Tuning a nanobody against peptidyl-tRNA hydrolase

The target is peptidyl-tRNA hydrolase from Sulfolobus acidocaldarius: MKMAVLVRTDLDMGKGKIAAQVAHAAVSLVLEIVQKRSKAEWKEWLEMWINQGQPKIVLKVKNLDELLEKYNKALQSGLPATIIQDAGKTQIEPGTITCAGIGPGPEEMIDNITGDLKLL

The starting nanobody, numbered sequentially along its chain, is: DVQLVESGGGLVQAGGSLRLSCAASGFTFSDYYMYWGRQAPGKGREWVSGINVIGSDKAYASSVKGRFTISRDNAKNTLYLQMNNLKPEDTALYYCAKIEFEYFGPSVYWGQGTQVTVSS

Structure prediction before any mutation:
């Protein structure tokens, strides 16, 4: 089991901002599975992922095109997925989509969507 | 009540153009990210394009980039999709969508759709 977080590289975000957005994506994915009416399969994957030490990878996407295409393909494949909007407290525009979270889920399913992306 | 009403679909020959409109009511249109999606016969719903609240950040699926242009007129509460150089594989029911960023992640509200049929 793994979780992937996709970060836009076209927004000129500083390291601290990137770290905060990645953390937000990870928390939002877990909360969505735990607190919403979600598939039993997603709850099983979450439990397995936790027992495996919560492995995470952070990947680059070049622009919003790539981010949204990967995000929507993840949902279409039956994976947990989310997108994170910046609150506008920095140098980027309020409401900007900055990153996407995918998983936790089977590594093969995650790799089929994200395997062409490079690590941040 | 949130309402999204798509129009501008029809039958067109390959290489032709159509402009879709989505009239929005029941919410503050200018506050929301908006999408176009489509569903071809026998297939799941596919993301096509998205646009941020002010129209400064636009995204396209790889299958339509360079041919389709998303835009919005916040004064008229209307979302648009200009579709050029249409292909038979673009044949689908086209939906607009409102993206709401809730506490537990994004929620999507879809319209009823407008049919686009591209003949060879």
């Amino acid at each position: 089991m793994k979780m992937a977080v996709l970060v836009r590289t076209d927004l000129d975000m500083g390291k601290g901002k990137i770290a905060a957005q990645v953390a937000h994506a990870a928390v939002s994915l877990v909360l969505e599975i735990v607190q919403k009416r979600s598939k039993a399969e997603w709850k099983e994957w979450l439990e397995m992922w936790i027992n495996q030490g919560q492995p995470k990878i952070v990947l680059k996407v070049k622009n919003l095109d790539e981010l949204l295409e990967k995000y929507n393909k993840a949902l279409q494949s039956g994976l947990p997925a989310t997108i994170i909007q910046d609150a506008g407290k920095t140098q980027i525009e309020p409401g900007t989509i900055t990153c996407a979270g995918i998983g936790p889920g089977p590594e093969e399913m995650i790799d089929n969507i994200t395997g062409d992306l490079k690590l941040l | 009540d949130v309402q999204l009403v798509e129009s501008g679909g029809g039958l067109v020959q390959a290489g032709g153009s159509l402009r879709l409109s989505c009239a929005a009511s029941g919410f503050t249109f200018s506050d929301y990210y908006m999408y176009w999606g489509r569903q071809a016969p026998g297939k799941g719903r596919e993301w096509v394009s998205g646009i941020n609240v002010i129209g400064s950040d636009k995204a396209y699926a790889s299958s339509v980039k360079g041919r389709f242009t998303i835009s919005r007129d916040n004064a008229k509460n209307t979302l648009y999709l200009q579709m050029n150089n249409l292909k038979p594989e673009d044949t689908a029911l086209y939906y607009c969508a409102k993206i709401e960023f809730e506490y537990f992640g994004p929620s999507v509200y879809w319209g009823q759709g407008t049919q686009v049929t591209v003949s060879s």

All structures and binding effects here are computed rather than measured, so they may be mistaken.

Can you tell whether D57E improves or worsens binding? The binder's Asp57, in CDR2, forms a salt bridge with target Arg8 and rests against target Leu64.

Result: It improves predicted binding and becomes the running best. Glu57 keeps the same partners, so its longer side chain may simply reach them more comfortably.

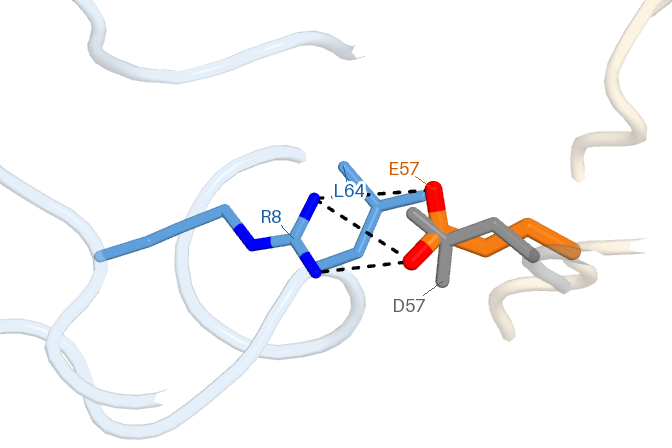
D57E beside target Arg8 and Leu64, with the old side chain gray, the new one orange and target residues blue. These views use one predicted model apiece and draw its polar contacts as dashes; a bond that most other predictions lack is treated as absent in the text.

Does Y33F+F104Y+S107E sacrifice binding strength? Binder Tyr33 touches target Ile97, Phe104 lies against target Leu31, Gln35 and Lys36, and Ser107 grazes that lysine.

Result: Yes, predicted strength is sacrificed. Phe33 adds contact with target Leu64 and Glu107 pairs with target Lys36, while Tyr104 leaves target Gln35. A new salt bridge evidently guarantees nothing, though no single substitution can be blamed.

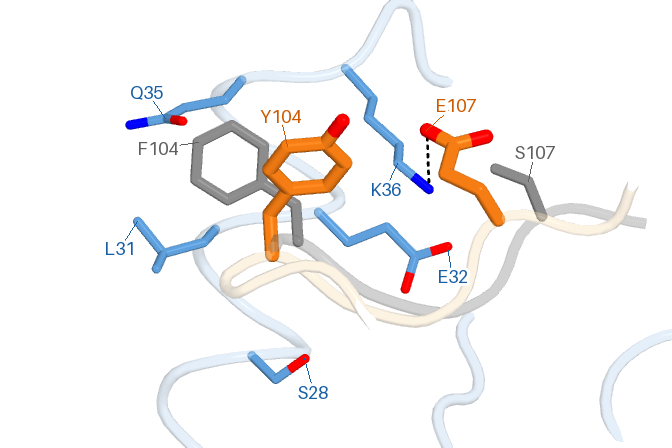
F104Y+S107E near target Leu31, Gln35 and Lys36.

True or false: F101L+P106N makes the nanobody a weaker binder. In its CDR3, Phe101 sits against target Ile83, Gln85 and Ile97, and Pro106 against target Thr82 and Ile83.

Result: True, it is predicted to be weaker. Leu101 keeps the same partners, and Asn106 hydrogen-bonds to target Tyr71, Thr82 and the Ile83 backbone. Leucine may fill this largely nonpolar patch less well, but its effect is not isolated.

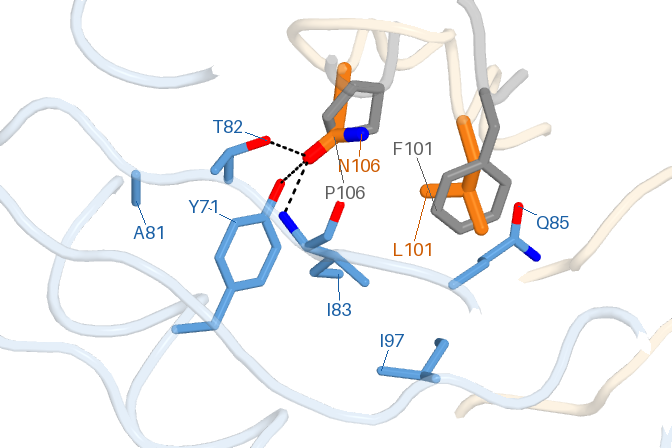
F101L+P106N among target Tyr71, Thr82, Ile83, Gln85 and Ile97.

Does V53P+I54G+V108F improve or worsen binding? Binder Val53 and Val108 have no stable target contact, and Ile54 only brushes target Glu93.

Result: It improves modelled binding, and this mutant becomes the running best. Phe108 meets target Tyr71, while Pro53 and Gly54 make no lasting contact. Binder Tyr35 and Tyr103 gain hydrogen bonds to target Asn72 and Gln35 respectively, though some other contacts lapse. Aromatic packing, a reshaped CDR2 or both could be responsible.

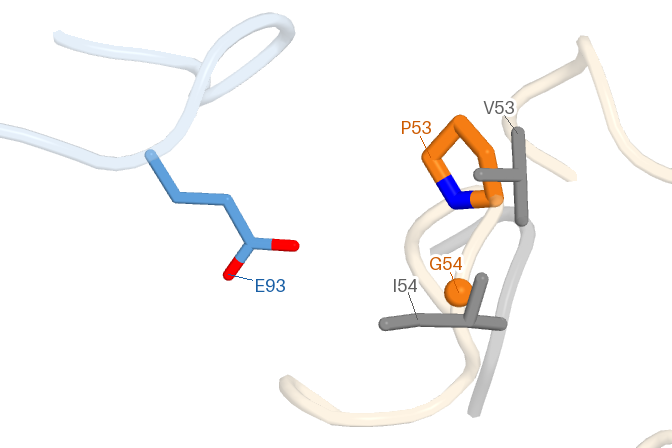
V53P+I54G near target Glu93.

Does F104Y+P106N cost binding strength? Binder Phe104 now touches target Leu31 and Lys36, while Pro106 rests on target Thr82 and Ile83 and bonds to Lys36 through its backbone.

Result: No, predicted strength is preserved, and the running best stays. Tyr104 packs as before, and Asn106 again hydrogen-bonds to target Tyr71, Thr82 and the Ile83 backbone. This tolerance hints that F101L drives the earlier loss.

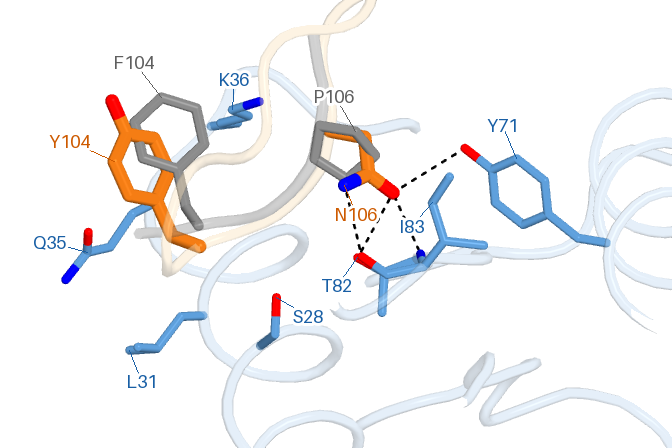
F104Y+P106N with target Leu31, Lys36, Tyr71, Thr82 and Ile83.

True or false: Y35V+E57Y+F104Y weakens binding. Binder Tyr35 hydrogen-bonds to target Asn72, Glu57 pairs with target Arg8 near Asp10 and Leu64, and Phe104 contacts target Leu31 and Lys36.

Result: True, predicted binding is far weaker. The nanobody has no reliable placement, so new contacts cannot be read. Losing the negative charge opposite target Arg8 is one plausible cause.

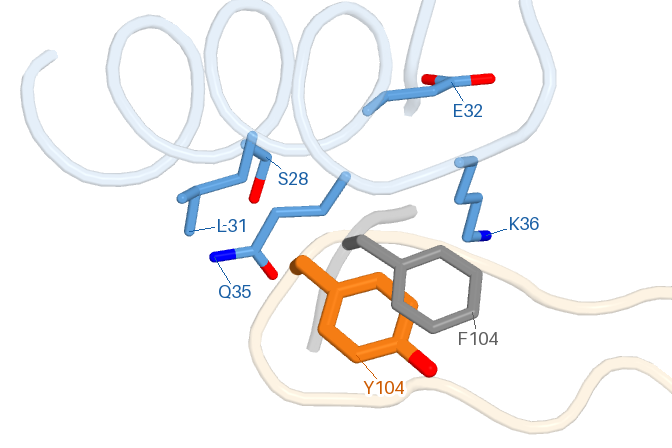
F104Y beside target Leu31, Gln35 and Lys36.

Can you tell whether E57D+F104Y helps or harms binding? It shortens the binder acid that meets target Arg8 and Leu64, and adds a hydroxyl to the ring on target Leu31 and Lys36.

Result: Neither; the prediction looks neutral, and the mutant is not kept. Asp57 holds the salt bridge but loses target Leu64, while Tyr104 retains its neighbors. Glutamate's earlier advantage may depend on context, or Tyr104 may offset its loss.

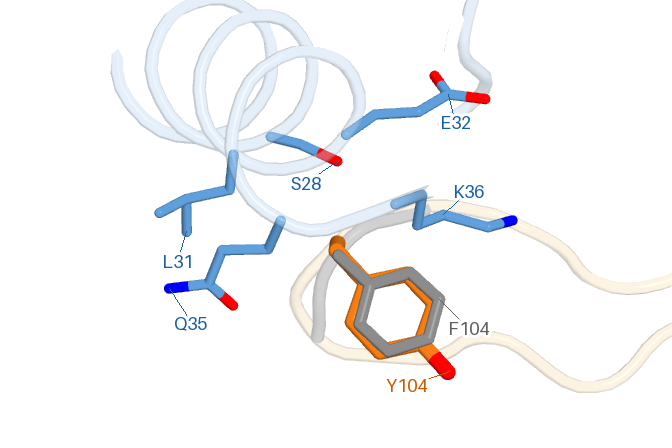
F104Y with target Ser28, Leu31 and Lys36.

Does E57M+F104W+G105Y sacrifice binding strength? Binder Glu57 pairs with target Arg8, Phe104 leans on target Leu31 and Lys36, and Gly105 skims target Ser28 and Thr82.

Result: Yes, a great deal of predicted strength is lost, and no trustworthy complex emerges. Methionine cannot form the salt bridge, and the added bulk may crowd CDR3 against the target helix. Either could account for the drop.

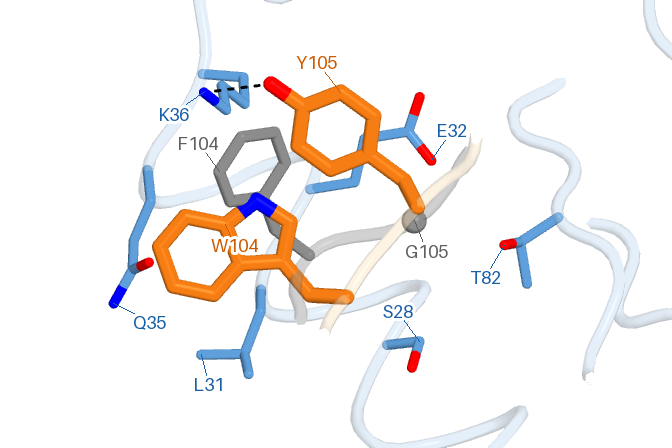
F104W+G105Y near target Ser28, Leu31, Lys36 and Thr82.

True or false: Y33W+S56N makes a weaker binder. The nanobody's Tyr33 rests on target Ile97, and its Ser56 hydrogen-bonds to target Glu93.

Result: False; computed binding barely shifts, and the running best stands. Trp33 keeps target Ile97, adds Leu64 and bonds to the Gly95 backbone, while Asn56 preserves the bond to target Glu93. These positions seem to accept similar chemistry without rewarding extra contacts.

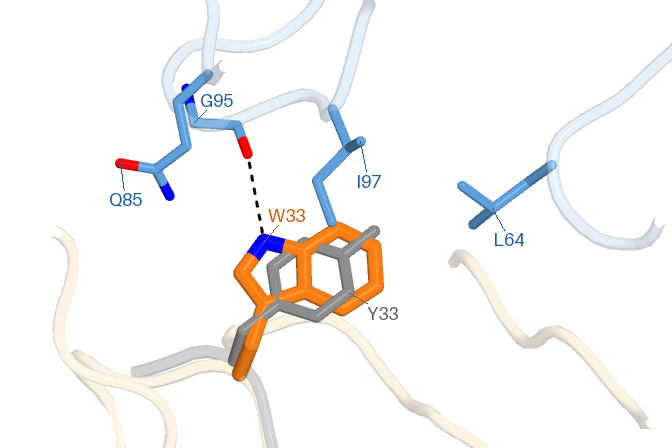
Y33W among target Leu64, Gly95 and Ile97.

Does G105H improve or worsen binding? Binder Gly105 makes only glancing contact with target Ser28 and Thr82.

Result: It worsens predicted binding. His105 merely brushes target Glu32, Arg37 and Thr82, while binder Tyr103 loses its bond to target Gln35 and Phe104 leaves target Lys36. Glycine's small size or flexibility probably lets the loop seat its neighbors.

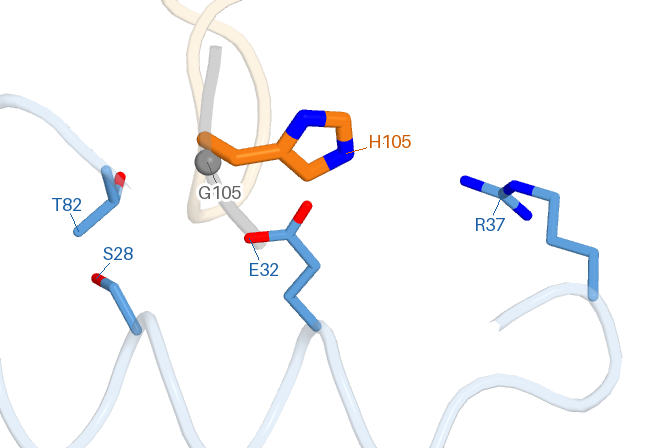
G105H near target Ser28, Glu32, Arg37 and Thr82.

Does P106N+S107E give up binding strength? Binder Pro106 contacts target Thr82, Ile83 and Lys36, while Ser107 hardly reaches that lysine.

Result: No, strength is expected to hold, though the mutant is not carried forward. Asn106 swaps proline's contacts for hydrogen bonds to target Tyr71, Thr82 and the Ile83 backbone, and Glu107 forms a salt bridge with target Lys36. These polar gains may only balance the lost packing and rigidity.

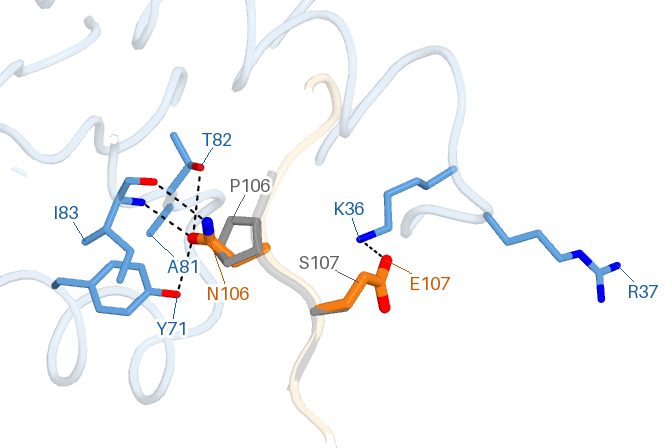
P106N+S107E with target Lys36, Tyr71, Thr82 and Ile83.

True or false: Y35T weakens binding. Binder Tyr35, in CDR1, hydrogen-bonds to Asn72 on a target helix.

Result: False; predicted binding hardly moves, and the running best is unchanged. Thr35 has no persistent target contact, while binder Asn52 and the Gly54 backbone gain bonds to target Glu93. The tyrosine's hydrogen bond appears dispensable or readily compensated.

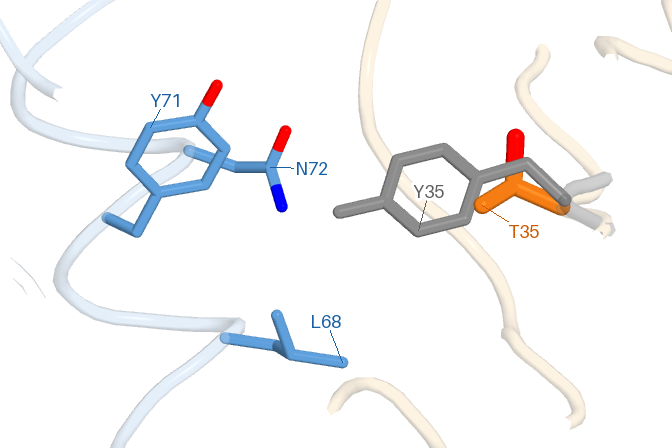
Y35T near target Leu68, Tyr71 and Asn72.

Can you tell whether F104Y+S107E improves or worsens binding? Binder Phe104 lies on target Leu31 and Lys36, and Ser107 just grazes the lysine.

Result: It slightly improves predicted binding and becomes the running best. Tyr104 keeps its packing and gains a backbone bond to target Ser28, Glu107 pairs with target Lys36, and binder Asn52 bonds to target Glu93. The charge pairing plausibly helps, but neither substitution is isolated, and the same pair fares worse alongside Y33F in an earlier background.

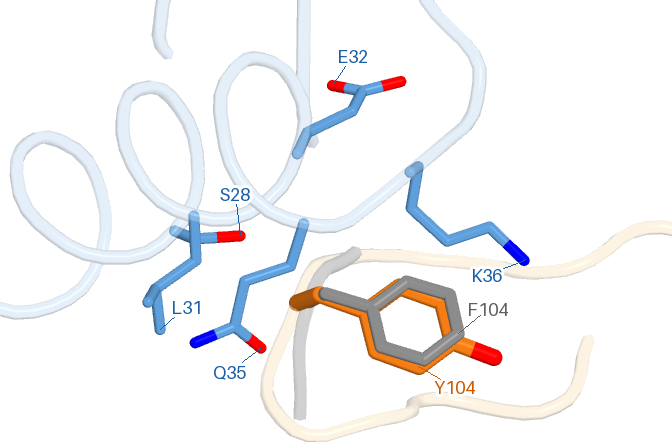
F104Y beside target Ser28, Leu31 and Lys36.

Does E57W+G105Q sacrifice binding strength? Binder Glu57 meets target Arg8 and Leu64, and the Gly105 backbone now hydrogen-bonds to target Ser28.

Result: Yes, predicted strength falls sharply, and the nanobody's position is too uncertain to assign contacts. Replacing the acid with a bulky ring and giving position 105 a side chain are both likely liabilities.

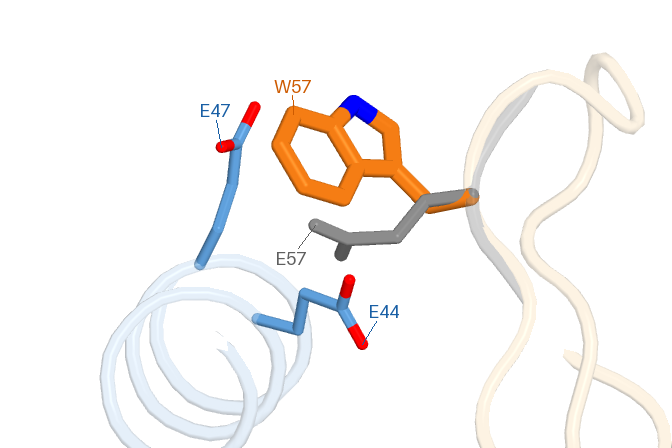
E57W with target Glu44 and Glu47, the old binder overlaid on the new pose.

True or false: A59F+G105Q makes a weaker binder. The nanobody's Ala59 nestles against target Leu64, and its Gly105 backbone bonds to target Ser28.

Result: True, it is predicted to be far weaker, with no dependable binding arrangement. Phenylalanine may not fit where a methyl group sits, although losing the glycine could also explain the drop.

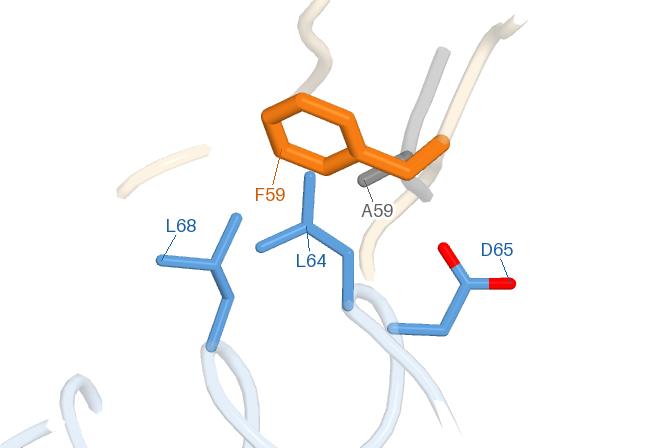
A59F beside target Leu64, Asp65 and Leu68.

Does P53S+F101Y improve or worsen binding? Binder Pro53 lightly touches target Gly95, and Phe101 covers target Ile83, Gln85 and Ile97.

Result: It greatly worsens computed binding. Tyr101 loses target Ile97, Ser53 finds no stable partner, and binder Asn52 and Ser56 let go of target Glu93. The hydroxyl may suit the nonpolar patch poorly, while removing proline may loosen CDR2.

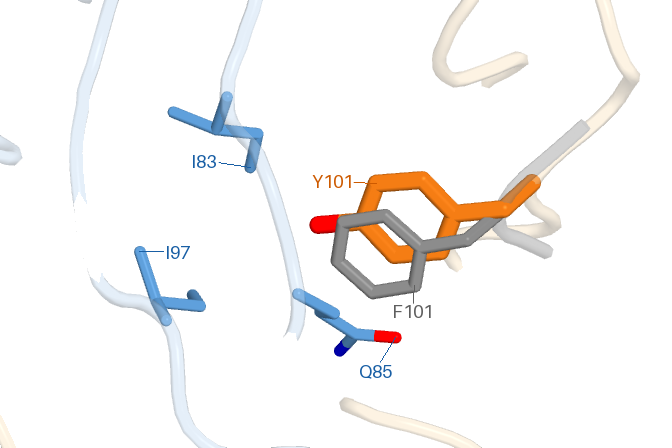
F101Y with target Ile83, Gln85 and Ile97.

Does A59V+P106W cost binding strength? Binder Ala59 touches target Leu64, and Pro106 lies on the target strand at Thr82 and Ile83.

Result: Yes, the predicted cost is large, and no credible pose remains to inspect. Both substitutions enlarge residues already in contact with the target, so crowding is a reasonable guess.

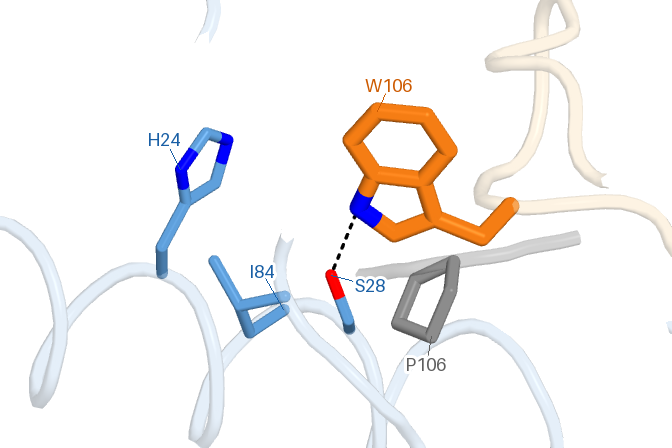
P106W with target His24, Ser28 and Ile84, the old binder overlaid on the new pose.

True or false: F101Y alone weakens binding. It adds a hydroxyl to the binder ring resting on target Ile83, Gln85 and Ile97.

Result: True, modelled binding weakens. Tyr101 gains a hydrogen bond to the backbone of target Ile83 but again loses Ile97, suggesting that nonpolar fit matters more here. The loss is smaller than with P53S included, which hints that binder Pro53 helps too.

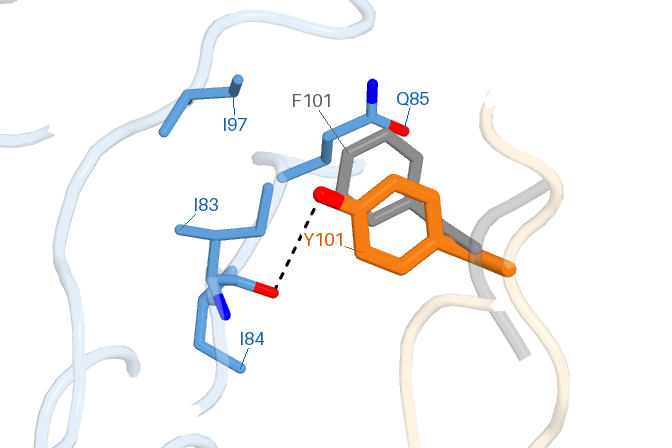
F101Y among target Ile83, Ile84, Gln85 and Ile97.

Can you tell whether F101N+Y103A helps or harms binding? Binder Phe101 contacts target Ile83, Gln85 and Ile97, while Tyr103 leans on target Leu31 and hydrogen-bonds to target Gln35.

Result: It harms predicted binding. Asn101 retains only target Gln85, and Ala103 scarcely reaches target Ser28 and Leu31. Removing the rings probably buries less nonpolar surface, though their separate shares are unknown.

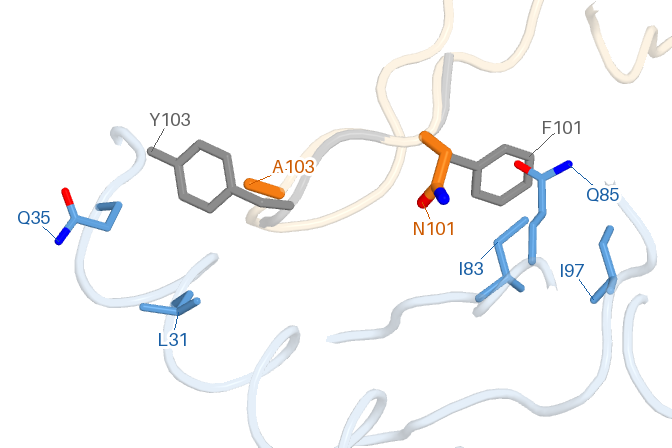
F101N+Y103A near target Leu31, Gln35, Ile83, Gln85 and Ile97.

The overall best carries V53P+I54G+D57E+F104Y+S107E+V108F and is predicted to bind far better than the start, through a confidently modelled interface. Its sequence is: DVQLVESGGGLVQAGGSLRLSCAASGFTFSDYYMYWGRQAPGKGREWVSGINPGGSEKAYASSVKGRFTISRDNAKNTLYLQMNNLKPEDTALYYCAKIEFEYYGPEFYWGQGTQVTVSS

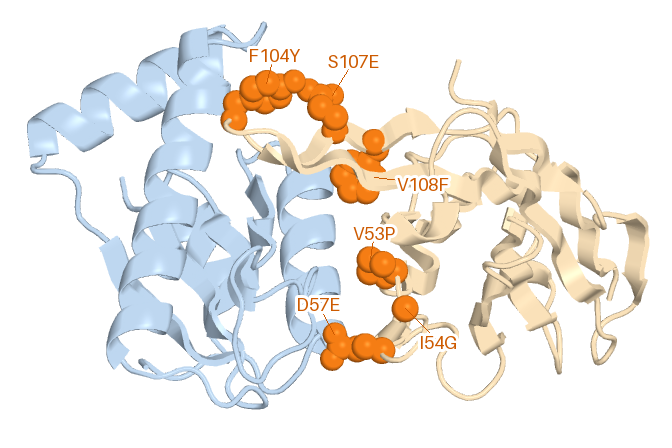
The whole final complex, with the target pale blue, the binder pale orange and side chains that differ from the start as orange spheres.

Against this target, the predictions favor nonpolar packing flanked by matched charges. Binder position 101 does best with phenylalanine over target Ile83, Gln85 and Ile97. Position 57 favors an acid facing target Arg8, with glutamate ahead in the direct comparison. Aromatic rings at 103 and 104 cover the target helix around Leu31, and glutamate at 107 may add a little opposite target Lys36. Binder Pro53, Gly54 and Phe108 are favored as a group, although none holds a firm target contact in the final model.

The framework also carries part of the modelled interface: Trp47 lies on target Leu68, Glu69 and Asn72, while binder Arg45, Tyr60, Ser62 and Lys65 make polar contacts along the same helix. No mutant tests these positions. Binder positions 33, 35 and 56 tolerate some change, and 106 can accept asparagine in place of proline.

The predictions favor keeping glycine at binder position 105 and, less certainly, alanine at 59. They argue against polar replacements at 101 and, from combined substitutions only, against uncharged residues at 57 or a large ring at 106. An extra hydrogen bond is not expected to help if it costs snug packing.